User: An aspartate on a target loop stands out at this site, meeting a phenylalanine, a serine and a lysine from a 67-residue minibinder. The target is a nonstructural protein from Microviridae sp., or possibly one domain of it.

Target: MKQEENYKIMFSLYDNVSELYEAPFVDINKGTALRRIQDLMQSNPTSPYAKFPDNFVLTSVGLWNDKTGYIFCDKAEPVMELNQIAQKE

Starting binder: SRKFDMGLPPDAKVVAFERLVEEDDAEGQPDFADNAVAYEAKHPDDPELREAVFTILSLFKRWLLSQ

This is the structural model for those sequences.
Amino acid sequence: MKQEENYKIMFSLYDNVSELYEAPFVDINKGTALRRIQDLMQSNPTSPYAKFPDNFVLTSVGLWNDKTGYIFCDKAEPVMELNQIAQKE
Amino acid sequence: SRKFDMGLPPDAKVVAFERLVEEDDAEGQPDFADNAVAYEAKHPDDPELREAVFTILSLFKRWLLSQ
């Protein structure tokens, strides 16, 4: 029961131009990942994420257990395109 | 007040995994994700167990994304 509280979601930004996944990062849920990306884009308007948001897709790539360090990976699944995150208020 | 419910249809891989976890556990209630990983490590040559663990963790990830 409490074991599920130690699992976080691993995310990555897929770049349609390079056709590569960027280094993964961990967030508690989808909402915190979206907030992280929105803040990154707003704080760095000259970054590729802010200038070309339709080139990037936030994807889920696995799980991370912060108590044991266990990594699980499965098929990368799209969560949201960055251009959709940029449009949120 | 959210709880993970696997909601899996009957599947031989899931049933075999649940049986193995129940057989190996003490009277305590196992945390299924950590137990699944530990049981896979104890049974490295069991492809049905490996597939069941992968399925459970994939469904768990999708459940987390829906929260």

How do they fit together?

Model: Every structure and outcome here is computed by a model, so each is plausible but untested by experiment. That aspartate is the target's D74. Binder helix 3 runs past it and covers nonpolar strand residues, including the target's I9, L63 and F72, while helix 2 reaches the target's Y7 and Y70. Each mutant is made from and compared with the incumbent, the best design so far.

User: What does K61Q+R62K do to the binder?

Model: It comes out behind the starting design in the prediction. Binder K61 forms salt bridges with the target's D74 and E77 and hydrogen-bonds to its S60, while binder R62 also pairs with E77. The mutant cannot be placed reliably, so its contacts are unknown. Losing the charge at 61 is a plausible cause, but the edits are not separated.

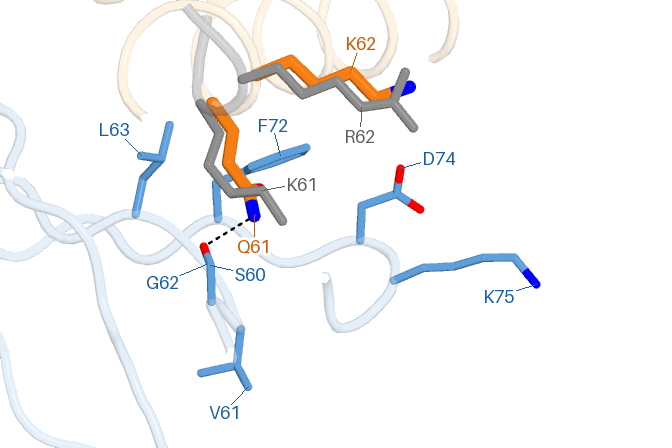
K61Q+R62K is shown with old side chains in gray, new ones in orange and target residues, including S60, L63 and D74, in blue. Here and below, any dashes link polar atoms that lie close in one sampled model; the discussion ignores those that don't recur across predictions.

User: And D31S?

Model: The prediction puts it about level, so the incumbent stays. D31, on binder helix 2, touches the target's Q3 and sits near its similarly charged E4. Serine removes that charge and touches both, but binder D34 loses contact with Q3. These changes may offset each other.

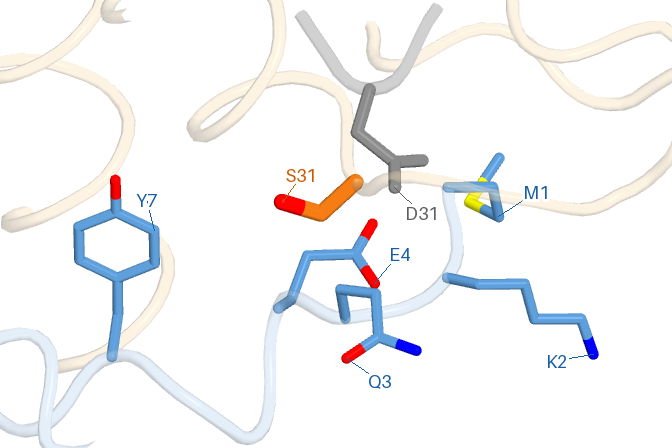
D31S appears beside target Q3, E4 and Y7.

User: How about D31M+L57V?

Model: This pair falls behind in the prediction. L57, on binder helix 3, rests against the target's L63, Y70 and F72. There is no dependable arrangement for the mutant, but valine may be too short for that patch. Methionine at 31 could also contribute.

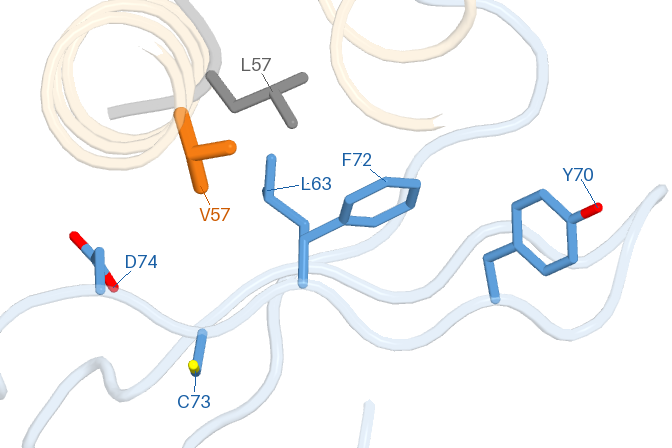
L57V is drawn with target L63, Y70 and F72.

User: What happens with L65A?

Model: It comes out behind in the prediction. Near the end of binder helix 3, L65 contacts the target's I9, F11 and S60. With alanine the placement becomes uncertain, perhaps because a methyl group covers too little of this largely nonpolar surface.

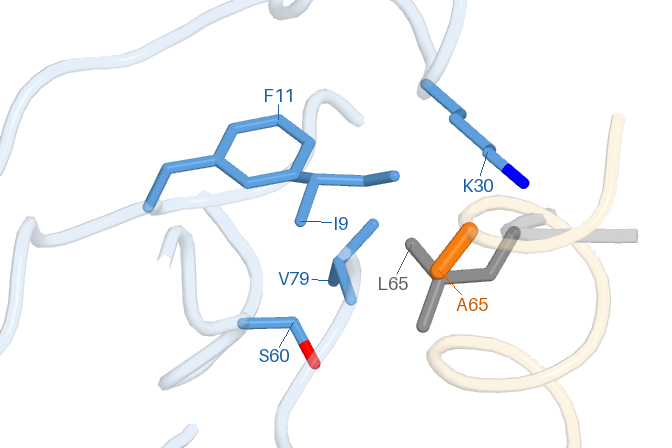
L65A is shown near target I9, F11 and S60.

User: And L65K?

Model: Lysine also lands behind in the prediction, with no trustworthy fit. It has the length to reach the target's I9 and F11, but putting a charge where leucine sits probably carries a cost in lost hydration.

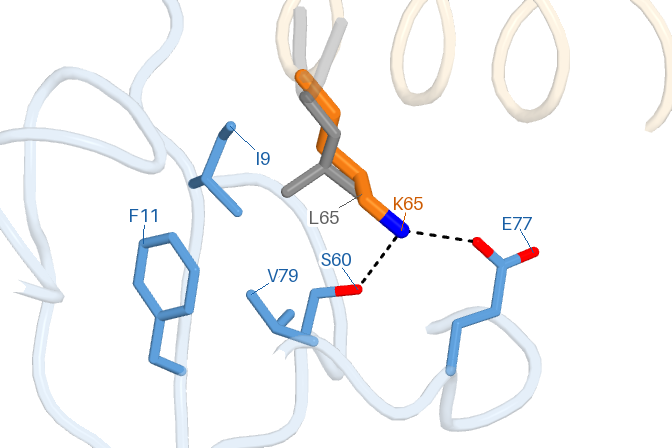
L65K appears with target I9, F11 and E77.

User: What about L65W?

Model: The prediction places it behind the incumbent and leaves its contacts unresolved. Tryptophan is largely nonpolar, so its broad, rigid rings may simply be too bulky for leucine's place beside the target's I9 and F11.

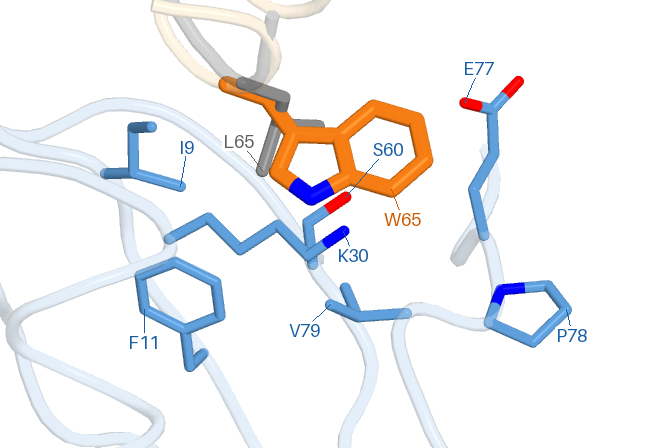
L65W is drawn among target I9, F11, S60 and V79.

User: How does F32S+N35Y fare?

Model: It comes out behind in the prediction. On binder helix 2, F32 only grazes the target's E4, and N35 has no lasting target partner. The mutant has no reliable placement, and the old contacts do not explain why.

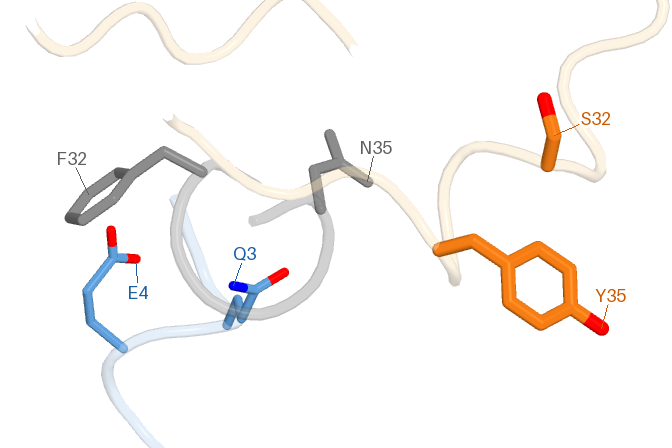
F32S+N35Y is laid onto the earlier design's pose, near target Q3 and E4.

User: What does L65E do?

Model: Glutamate ends up behind in the prediction. No clear fit emerges, but a carboxylate is probably a poor substitute for leucine against the target's I9 and F11, where it would shed water with little in return.

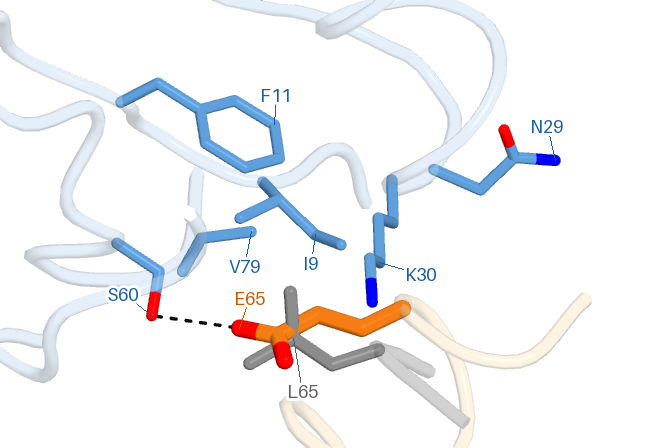
L65E is shown with target I9, F11, K30 and S60.

User: And F60D+L65N?

Model: In the prediction, this mutant comes out behind. Binder F60 lies against the target's E4 and Y7, so aspartate removes an aromatic ring and could repel E4. Asparagine meanwhile makes position 65 polar. Either edit could be responsible, and the new contacts are uncertain.

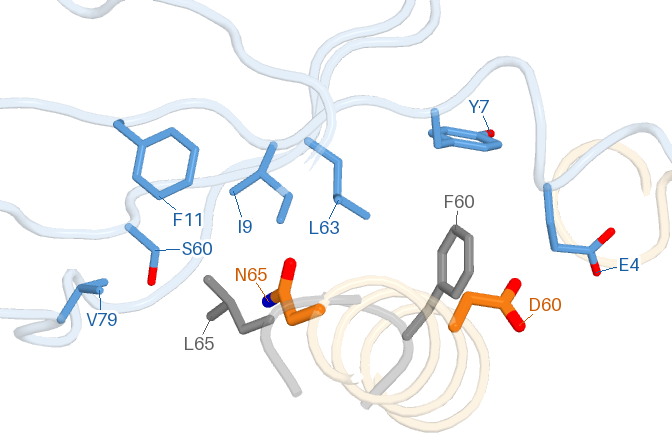
F60D+L65N is overlaid on the earlier design's pose, with target E4, Y7, I9 and F11.

User: How about L57W?

Model: It drops behind in the prediction, without a settled position on the target. Leucine fits among the target's L63, Y70 and F72, and tryptophan may crowd them. This patch seems to select for shape as well as nonpolar character.

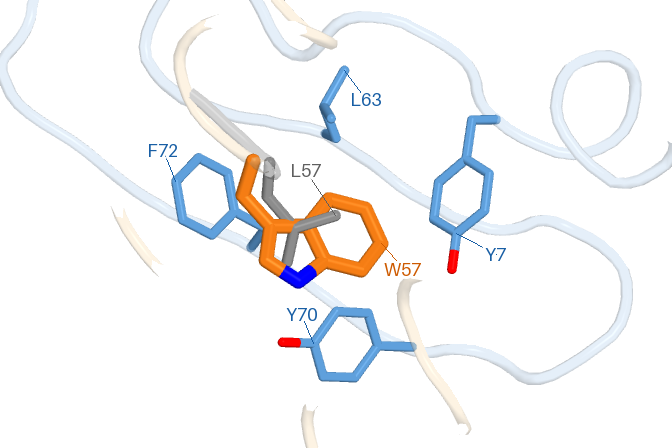
L57W appears with target Y7, L63, Y70 and F72.

User: What happens with F54M+K61Y?

Model: The pair comes out behind in the prediction. Binder F54 leans on the target's F72 and D74, and methionine lacks its flat ring. Tyrosine cannot reproduce the salt bridges of binder K61. With both changed and no dependable complex, neither can be singled out.

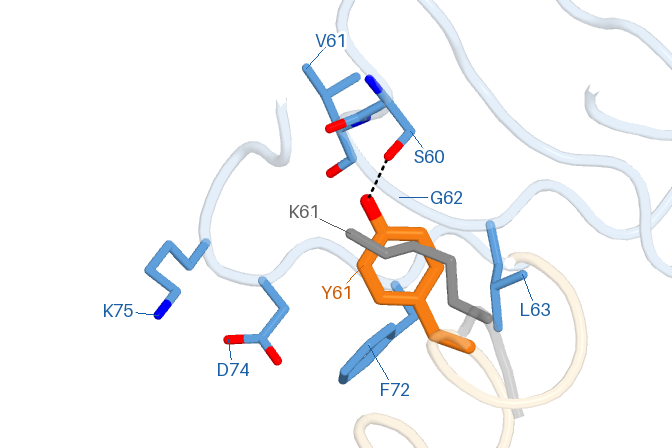
K61Y is drawn near target S60, L63, F72 and D74.

User: And L57A+F60K?

Model: The prediction has it behind the incumbent, with its placement in doubt. Alanine removes most of the side chain that meets the target's L63, Y70 and F72. Lysine might pair with the target's E4, but gives up the ring against its Y7. Lost nonpolar packing at either position could explain the result.

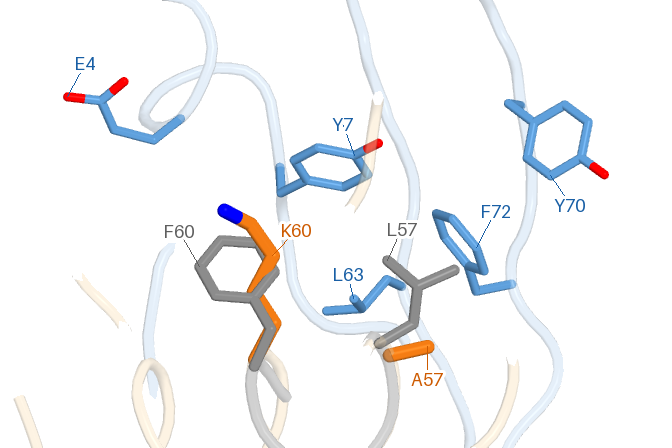
L57A+F60K is shown with target E4, Y7, L63, Y70 and F72.

User: What about Y39E+L65V?

Model: It comes out ahead in the prediction and becomes the incumbent, carrying both edits forward. Position 39, on binder helix 2, has no persistent target contact before or after. Valine at 65 keeps the target's I9 and trades F11 and S60 for V79. Binder K61 gains hydrogen bonds to the backbone of target S60 and K75, and binder R62 now also packs against target E77. A compact, branched, nonpolar side chain may suit position 65, consistent with the other substitutions there, but valine's share cannot be separated from that of Y39E.

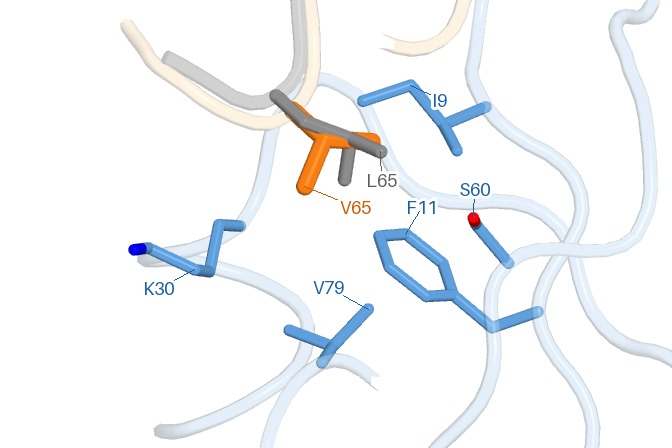
L65V appears beside target I9, F11, S60 and V79.

User: How does W63F fare?

Model: It comes out roughly even in the prediction and is not kept. Although position 63 is on binder helix 3, neither ring steadily touches the target, which may be why the swap matters little.

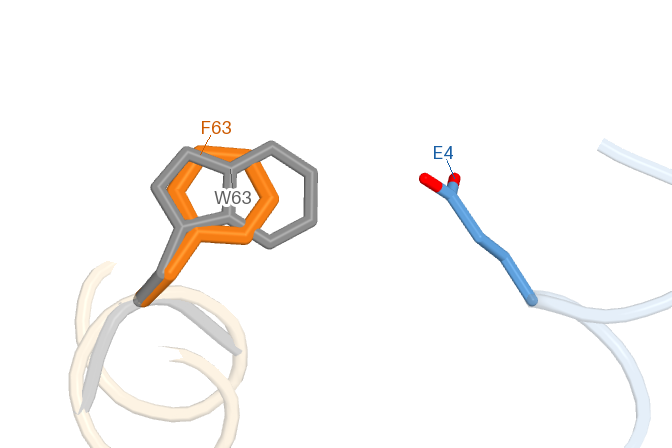
W63F is drawn with target E4.

User: And K13L?

Model: This mutant comes out far ahead in the prediction and takes over as the incumbent. Position 13 is on binder helix 1, where neither lysine nor leucine keeps contact with the target. The binder shifts its seating, and its P30 now meets the target's Y7. Leucine might alter how the binder's own helices pack, but the contacts alone do not explain so large a gain.

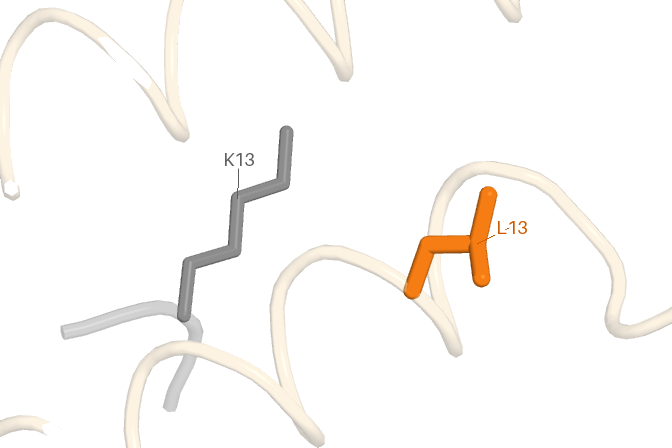
K13L is shown with the old binder laid onto the new pose and no target residue near enough to draw.

User: What does N35Q do?

Model: The prediction leaves it about level, so N35 stays. The edit lengthens an amide side chain on binder helix 2, and neither version consistently reaches the target.

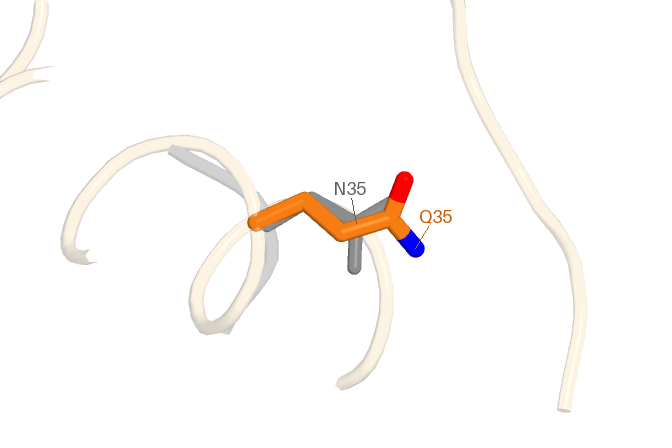
N35Q appears with no target residue close enough to show.

User: Which design is best overall?

Model: The one carrying K13L+Y39E+L65V, which comes out far ahead of the start in the prediction and has a confidently modelled interface.

Its sequence: SRKFDMGLPPDALVVAFERLVEEDDAEGQPDFADNAVAEEAKHPDDPELREAVFTILSLFKRWLVSQ

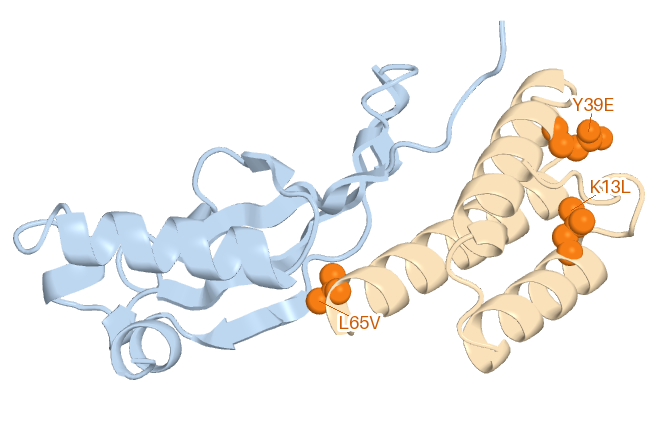
The whole final complex has the target in pale blue, the binder in pale orange and the side chains that differ from the start as orange spheres.

User: What does this target want from a binder?

Model: The predictions favor a helix that lays nonpolar side chains across the target's strands and offers positive charge to its acidic residues. On binder helix 3, F54 and L57 cover target F72, with L57 also reaching Y70. Binder F60 meets target Y7 and L63, while binder L64 and V65 cover target I9. Binder K61 pairs with target D74 and E77, supported by binder S58 and R62. From helix 2, P30, A33 and D34 gather around target Y7, and V37 touches target Y70.

The clearest predicted preferences are for moderate size and nonpolar character: leucine at binder position 57, and valine or leucine at 65. Keeping the rings at 54 and 60 and the lysine at 61 is supported by contacts and paired edits only. Leucine at 13 is strongly favored despite lying outside the interface. The predictions argue against tryptophan at 57 or 65, and against a tiny or charged side chain at 65.